# Shaping a nanobody against a BadM/Rrf2 family regulator

The starting design is a 124-residue nanobody that sets all three binding loops, CDR1, CDR2 and CDR3, against a largely helical face of a bacterial BadM/Rrf2 family transcriptional regulator. All structures and binding outcomes here are computed, not measured.

Target sequence: MQLTRFTDYALRVLTYLAYRGDELATIGEISASYDISHSHLMKIVQHLGRLGYVTTLRGKGGGLKLARAPQDINLGDVVRHTEETLDVMECLADDYVEDCQLFKVCKLKMVLQEAQQAFLACLDERTLQDLLTTRSPFSSIEFHPRPTASPRA

Starting nanobody: QVQLVESGGGLVQAGDSLTLSCAASGRTSSIYRMGWFRQHPGKEREFVASIYTTSSITYYADSVKGRFTISRDDVKNMVYLQMNSLKPEDTAVYYCAAASKGGLPFVPEDYAYWGQGTQVTVSS

In silico complex, binder last:
Amino acid sequence: MQLTRFTDYALRVLTYLAYRGDELATIGEISASYDISHSHLMKIVQHLGRLGYVTTLRGKGGGLKLARAPQDINLGDVVRHTEETLDVMECLADDYVEDCQLFKVCKLKMVLQEAQQAFLACLDERTLQDLLTTRSPFSSIEFHPRPTASPRA
Amino acid sequence: QVQLVESGGGLVQAGDSLTLSCAASGRTSSIYRMGWFRQHPGKEREFVASIYTTSSITYYADSVKGRFTISRDDVKNMVYLQMNSLKPEDTAVYYCAAASKGGLPFVPEDYAYWGQGTQVTVSS
Repeated sequence: MQLTRFTDYALRVLTYLAYRGDELATIGEISASYDISHSHLMKIVQHLGRLGYVTTLRGKGGGLKLARAPQDINLGDVVRHTEETLDVMECLADDYVEDCQLFKVCKLKMVLQEAQQAFLACLDERTLQDLLTTRSPFSSIEFHPRPTASPRA
Repeated sequence: QVQLVESGGGLVQAGDSLTLSCAASGRTSSIYRMGWFRQHPGKEREFVASIYTTSSITYYADSVKGRFTISRDDVKNMVYLQMNSLKPEDTAVYYCAAASKGGLPFVPEDYAYWGQGTQVTVSS
């Protein structure tokens, strides 16, 4: 099982912004930190803004930050919102409904449904705050949180 | 195909307590978060409380913290709102809502299913 690249990058953006706290970040510094293209990040940030996770401020001195506190951003919510389907079970359900009437197939479907529910339940128990350590990985590497994208720093 | 039915609304005096109930039926297996919203006359719906059905995480609006408690009974597919120390400003139609597609717990547009609402009136 693999989450989409969009969800992976969305979670990386949200985690980065959570470490920045109330400070604005630029797409350029996030692009440099994760080695993700500027154009790809613009799409992700636009979508996260539409979903209400990120606030963008235009103009000189602008940037982006979380729209909500990290403890208000549930990981299960994010993954469901950014994935169009987590339906490994939908494929099994279609096979089960169409033609396969074997009781063994029915038990396999129930086991896989339970596994999918456990995956999502694990995420539902955690917020973005739960991913943060007391020491930022960006500061512990002594990276520049604003490499070259923010001349106003 | 999820139906939500609220009950427990009514007329009470300031300082009283009231318990709202929400029964969920139909295809509830995708429901992972439920919430309560309220609508004052002429206003948009506002967030009251939410609970994740798979965890113990709850959220409350600042205006109800310490007075209201959201809880659930997974066996009965029920969610409850215990409202204590009621004030006249709590007068509203209270709606139960359920989410299946993610989002934020306090955003009404992130809830796919809604009940018809139950009136709560708190006299001074």

Numbering runs sequentially along each chain, without an antibody scheme. The nanobody's Tyr32 and Tyr52 hydrogen-bond to target Asp77, and its Arg33 forms a salt bridge with the same residue. CDR2 also reaches target Gln71, Asp124 and Glu125, while CDR3 lies against target Tyr53, Arg68 and Asp72. Every change below is made in the nanobody, on the best design so far, called the working design.

## Design 1

Q: Should I prioritize changing tyrosine 32 to threonine, arginine 33 to valine and glycine 102 to asparagine?

A: No, predicted binding falls sharply. Threonine lacks the ring that rests on target Asp77 and Arg80, and valine cannot form a salt bridge. Either loss could matter, but the variant has no reliable pose to inspect.

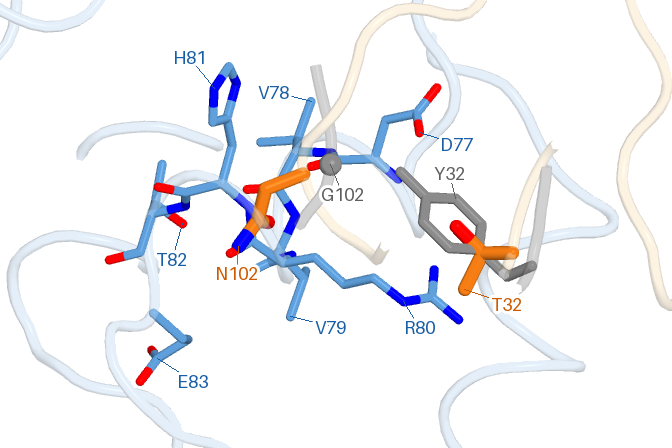
Glycine 102 to asparagine and tyrosine 32 to threonine, overlaid on the earlier pose, with old side chains gray, new ones orange and target residues, including Asp77 and Arg80, blue. In every panel, a dashed line is a polar contact in that particular model; the text goes by what most predictions agree on, which may be fewer bonds.

## Design 2

Q: With lysine 101 to histidine, glycine 102 to tyrosine and leucine 104 to glutamine, does the nanobody hold on more tightly?

A: Seemingly not; its modelled grip loosens greatly, and its placement is uncertain. Polar glutamine may poorly replace Leu104 against target Tyr53 and Arg68, or tyrosine may crowd the spot where Gly102 grazes the target.

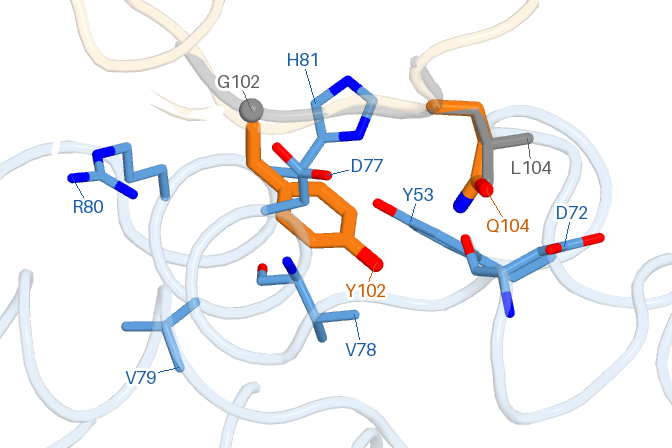
Glycine 102 to tyrosine and leucine 104 to glutamine, overlaid near target Tyr53, Asp77 and His81.

## Design 3

Q: Does arginine 33 to isoleucine favor binding or disfavor it?

A: It strongly disfavors predicted binding, leaving no dependable pose. Isoleucine has no positive charge to pair with target Asp77, so this lone change suggests that the salt bridge anchors the interface.

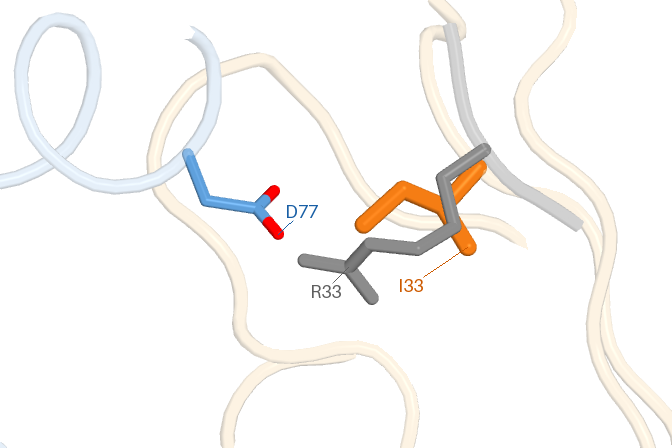
Arginine 33 to isoleucine, overlaid near target Asp77.

## Design 4

Q: How does a variant with arginine 33 to tyrosine, tyrosine 52 to histidine and aspartate 110 to leucine stack up against the working design?

A: Far behind in predicted binding, with no clear placement. Two partners of target Asp77 change at once, a likelier cause than replacing the nanobody's Asp110, which only brushes target His81.

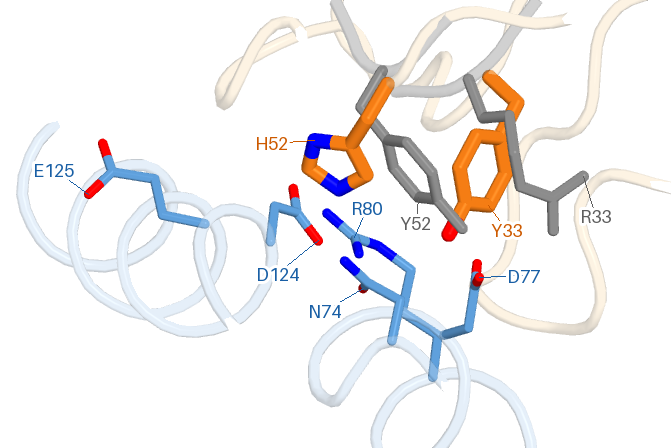
Tyrosine 52 to histidine and arginine 33 to tyrosine, overlaid near target Asn74 and Asp77.

## Design 5

Q: Hypothetically, would tyrosine 52 to phenylalanine, tyrosine 59 to phenylalanine and lysine 101 to methionine make binding worse or better?

A: Much worse, by prediction. Phenylalanine keeps each ring but lacks the hydroxyl for hydrogen bonding to target Asp77 or the target Gln71 backbone. Those bonds may matter, though the pose is unresolved and a positive charge also disappears.

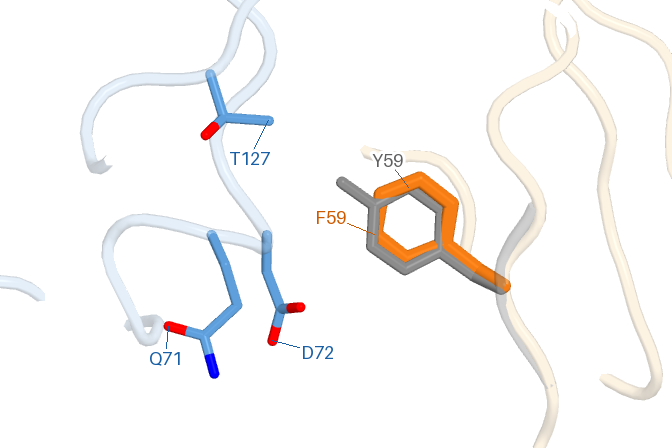
Tyrosine 59 to phenylalanine, overlaid near target Gln71 and Asp72.

## Design 6

Q: Should tyrosine 32 to phenylalanine, threonine 54 to proline and phenylalanine 106 to tryptophan be a priority to make?

A: No, expected binding drops steeply. The first two changes remove hydroxyls from residues that hydrogen-bond to target Asp77 and Asp124, and tryptophan adds bulk near target Arg68. Without a trustworthy pose, all three remain suspects.

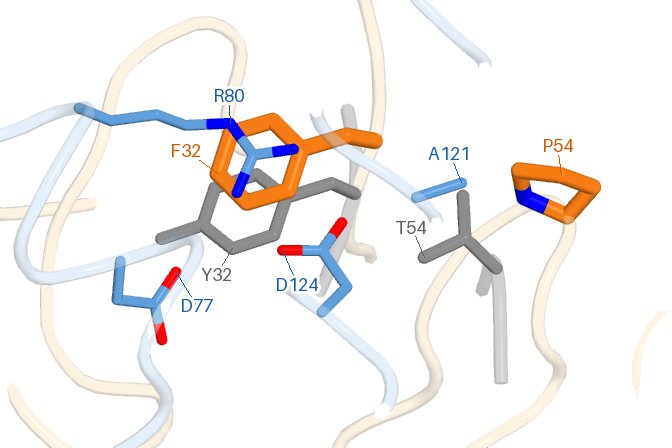
Tyrosine 32 to phenylalanine and threonine 54 to proline, with target Asp77, Arg80, Ala121 and Asp124.

## Design 7

Q: Do tyrosine 32 to methionine, isoleucine 57 to threonine and phenylalanine 106 to glycine tighten the hold?

A: Apparently not; the computed hold is far weaker, with no settled pose. Two aromatic rings vanish, probably costing packing against target Asp77 and Arg80 in CDR1 and target Arg68 and Asp72 in CDR3.

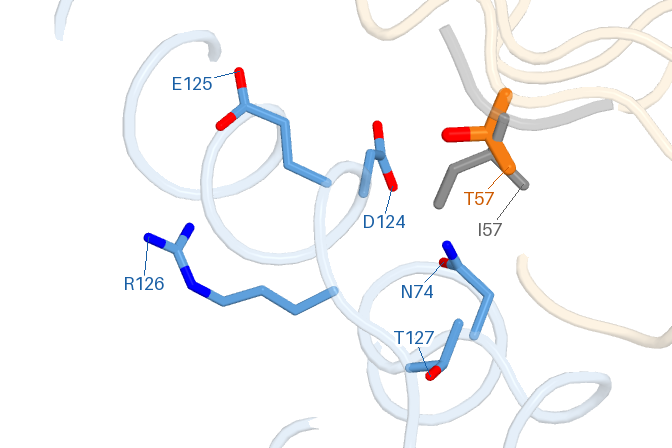
Isoleucine 57 to threonine, overlaid near target Asn74 and Glu125.

## Design 8

Q: Is proline 105 to tyrosine favorable for binding or unfavorable?

A: Unfavorable, in the prediction, and the pose becomes uncertain. The nanobody's Pro105 only skims target Asp72 and Asp77, so contacts explain little. Its rigid ring may help shape CDR3.

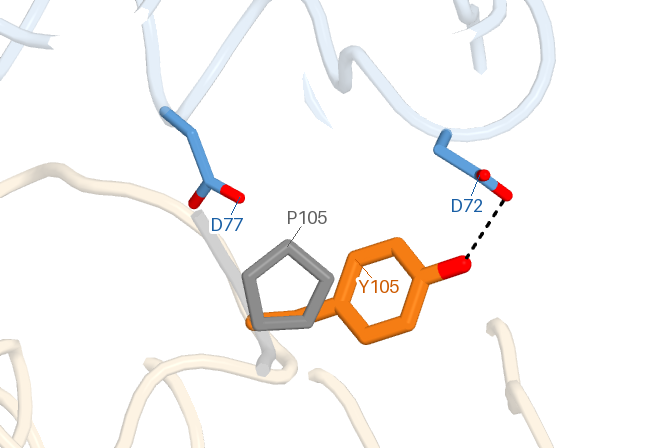
Proline 105 to tyrosine, with target Asp72 and Asp77.

## Design 9

Q: How does combining tyrosine 32 to asparagine, serine 100 to glycine and glycine 103 to lysine compare with the working design?

A: It trails far behind in modelled binding and cannot be placed reliably. Asparagine gives up aromatic packing, while lysine may disturb the loop where the nanobody's Gly103 backbone hydrogen-bonds to target Tyr53 and His81.

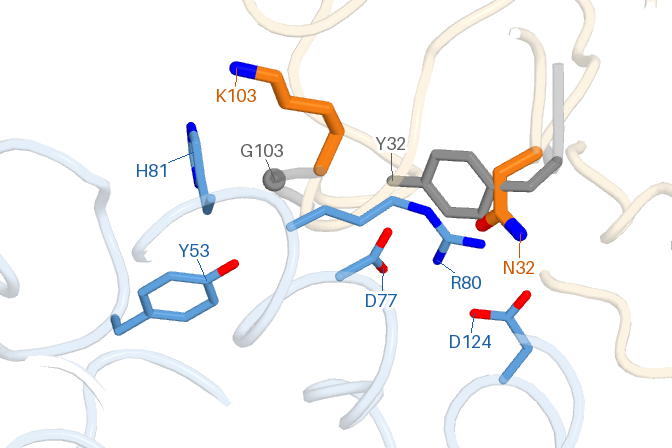
Tyrosine 32 to asparagine and glycine 103 to lysine, overlaid near target Tyr53, Asp77 and His81.

## Design 10

Q: Would serine 30 to asparagine, serine 55 to alanine and aspartate 110 to asparagine make binding worse or better?

A: Better, by prediction, and this becomes the working design. In the nanobody, Ala55 trades serine's hydrogen bond to the target Asp124 backbone for packing there, and still meets target Glu125. The new Asn30 grazes target Gln117, and nanobody Gly103 swaps its bonds to target Tyr53 and His81 for a backbone-to-backbone bond with target Asp77.

Position 110 still only brushes target His81, though shedding a negative charge may suit this acidic site. No single change can take the credit.

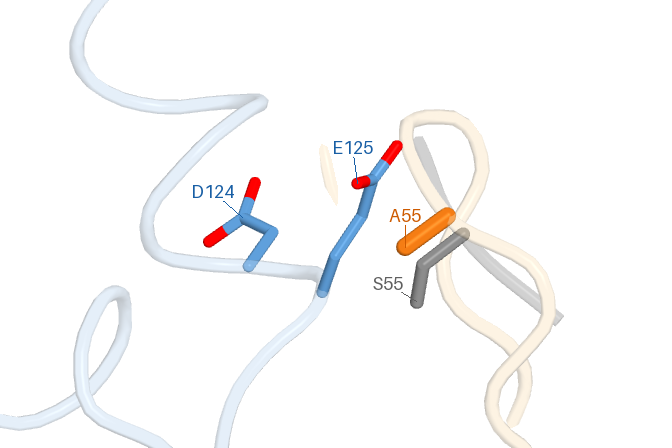
Serine 55 to alanine, with target Asp124 and Glu125.

## Design 11

Q: Should I prioritize glycine 102 to serine, glycine 103 to leucine and leucine 104 to asparagine?

A: No, computed binding falls a long way, and no convincing pose emerges. Replacing both glycines may strain the loop's backbone bond to target Asp77, and asparagine probably packs less well than leucine against target Gly52, Tyr53 and Arg68.

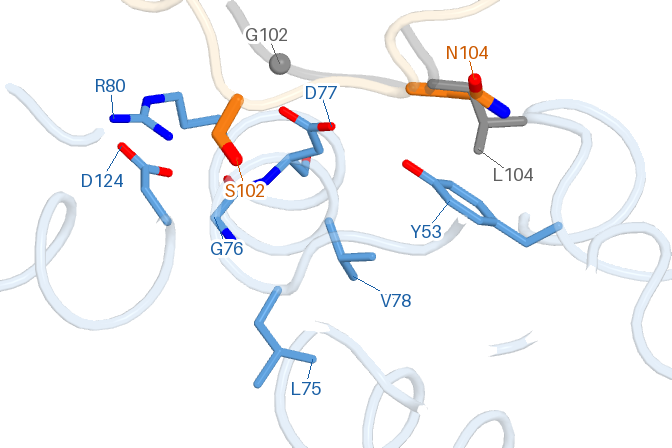
Leucine 104 to asparagine and glycine 102 to serine, overlaid near target Tyr53, Asp77 and Arg80.

## Design 12

Q: Does the tyrosine 32 to proline variant grip the target more tightly?

A: Seemingly not; its predicted grip is far looser and its pose doubtful. Proline cannot supply tyrosine's hydrogen bond to target Asp77 or its broad packing surface, and it may also distort CDR1.

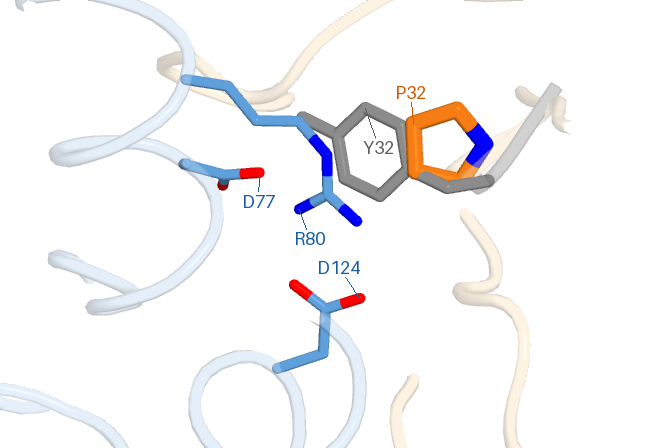
Tyrosine 32 to proline, overlaid near target Asp77 and Arg80.

## Design 13

Q: Does tyrosine 52 to histidine help binding or hinder it?

A: It greatly hinders modelled binding, leaving the placement unclear. The tyrosine lies against target Asn74 and hydrogen-bonds to target Asp77. Histidine can donate a hydrogen bond too, but may be too short to do both jobs.

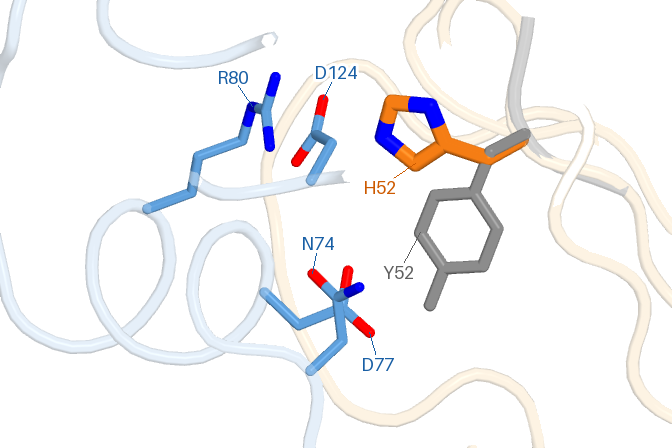
Tyrosine 52 to histidine, overlaid near target Asn74 and Asp77.

## Design 14

Q: Where do isoleucine 57 to arginine, leucine 104 to proline and proline 105 to leucine leave the nanobody relative to the working design?

A: Far behind in predicted binding, despite new contacts. Its Arg57 bonds to the target Glu125 backbone and forms a salt bridge with target Asp130. However, position 104 exchanges target Arg68 for Leu51, and nanobody Tyr59 moves its hydrogen bond from target Gln71 to Asn74. Shifting the proline may reshape CDR3 unfavorably.

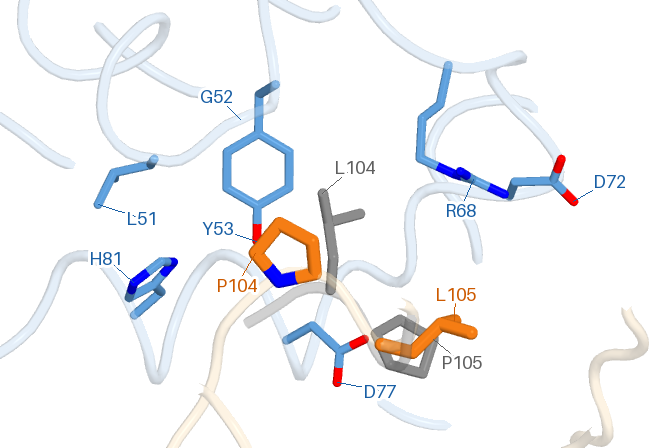
Leucine 104 to proline and proline 105 to leucine, with target Leu51, Tyr53 and Arg68.

## Design 15

Q: Would tyrosine 32 to phenylalanine, tyrosine 52 to valine and phenylalanine 106 to tyrosine worsen binding or improve it?

A: They are expected to worsen it greatly. No firm pose results, plausibly because target Asp77 loses both hydroxyl partners, though the change at 106 could contribute.

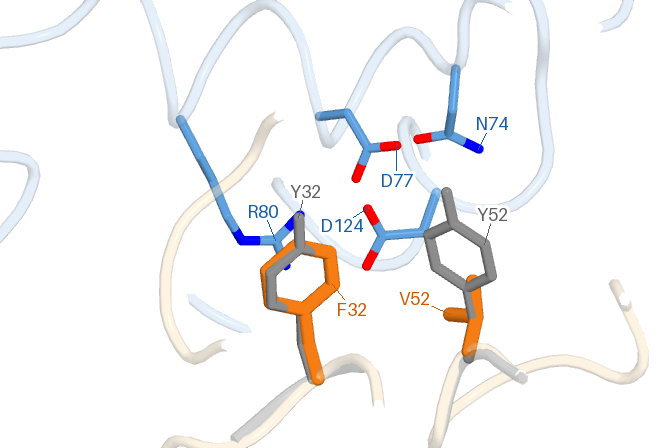
Tyrosine 32 to phenylalanine and tyrosine 52 to valine, overlaid near target Asn74, Asp77 and Arg80.

## Design 16

Q: Does isoleucine 57 to arginine alone deserve priority?

A: Not particularly; predicted binding is about the same, so the working design stays. Arginine replaces packing against target Glu125 with a bond to its backbone and a salt bridge to target Asp130. The nanobody's Ser56 backbone also bonds to target Glu125. Perhaps offsetting these gains, its Tyr59 loses the bond to target Gln71 and its Phe106 stops packing against target Asp72. This result points to the CDR3 changes as the likely trouble in design 14.

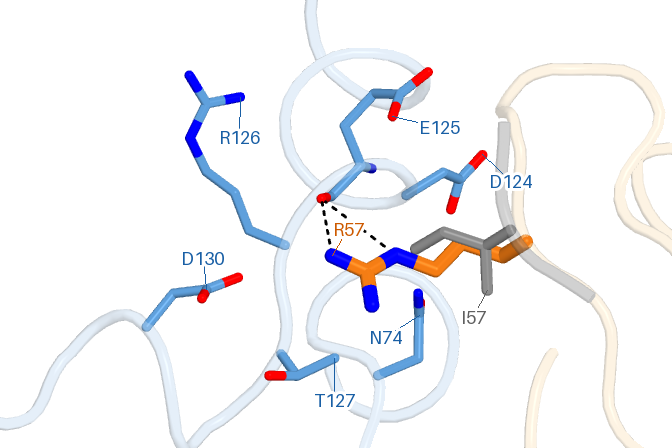
Isoleucine 57 to arginine, with target Glu125 and Asp130.

## Design 17

Q: Does the isoleucine 57 to glutamine variant hold on more tightly?

A: Seemingly yes, in the prediction, and it becomes the working design. Glutamine itself only skims target Asn74, Asp124 and Thr127, but neighboring Ser56 now hydrogen-bonds to target Glu125 through both backbone and side chain. Packing against target Asp124 passes from nanobody Thr54 to Tyr52. The benefit may therefore be indirect: CDR2 settles differently while keeping the bond to target Gln71 that the arginine variant loses.

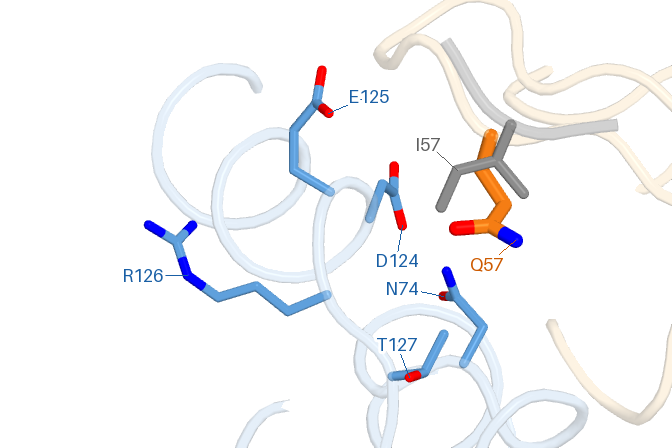
Isoleucine 57 to glutamine, with target Asn74, Asp124, Glu125 and Thr127.

## Design 18

Q: Do tyrosine 32 to arginine, arginine 33 to phenylalanine and glycine 102 to histidine favor binding or disfavor it?

A: They heavily disfavor computed binding, with no credible pose. Two partners of target Asp77 are replaced, and an arginine one position earlier apparently cannot compensate in this combination.

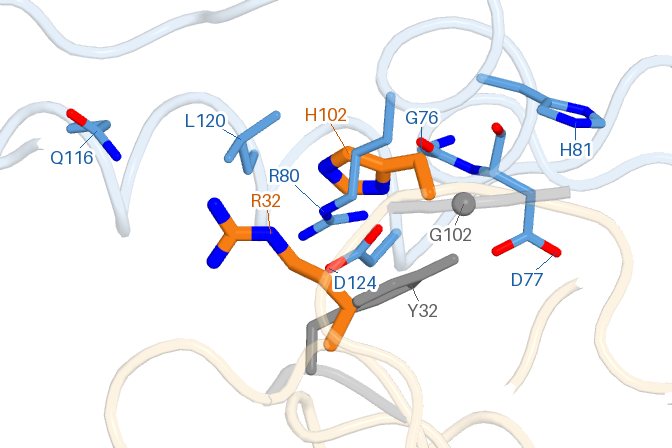
Glycine 102 to histidine and tyrosine 32 to arginine, overlaid near target Asp77, Arg80 and His81.

## The final design and what the target wants

Design 17 is the best overall, carrying serine 30 to asparagine, serine 55 to alanine, isoleucine 57 to glutamine and aspartate 110 to asparagine. Its predicted binding is far better than the starting design's. In its interface, modelled with moderate confidence, nanobody Arg27 and Asn30 also hydrogen-bond to target Asp94.

Final nanobody: QVQLVESGGGLVQAGDSLTLSCAASGRTSNIYRMGWFRQHPGKEREFVASIYTTASQTYYADSVKGRFTISRDDVKNMVYLQMNSLKPEDTAVYYCAAASKGGLPFVPENYAYWGQGTQVTVSS

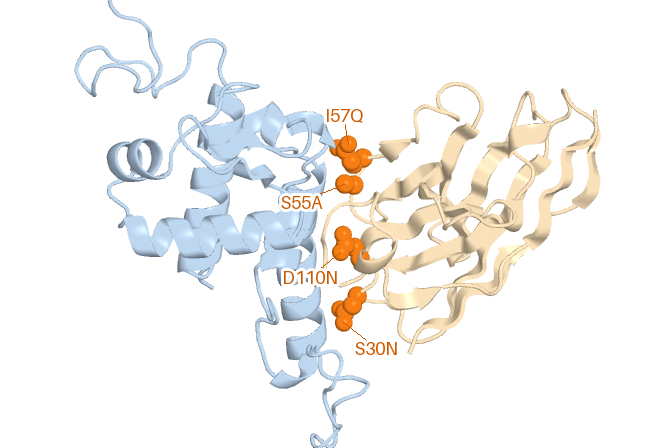
The final complex, with the target pale blue, the nanobody pale orange and changed side chains as orange spheres.

The predictions favor surrounding target Asp77 with a positive charge from nanobody Arg33 and hydroxyl-bearing rings from Tyr32 and Tyr52. Single changes support all three, although position 32 is tested alone only with proline.

In CDR3 they favor keeping Pro105 and, judging from combined changes, glycines at 102 and 103, with hydrophobic Leu104 and Phe106 around target Arg68. In CDR2 the favored design keeps the hydrogen bonds of Thr54 and Tyr59, and places small Ala55, hydrogen-bonding Ser56 and neutral, polar Gln57 beside target Asp124 and Glu125.

The predictions argue against removing any partner of target Asp77, crowding or reshaping CDR3, or counting on a new salt bridge that costs existing contacts.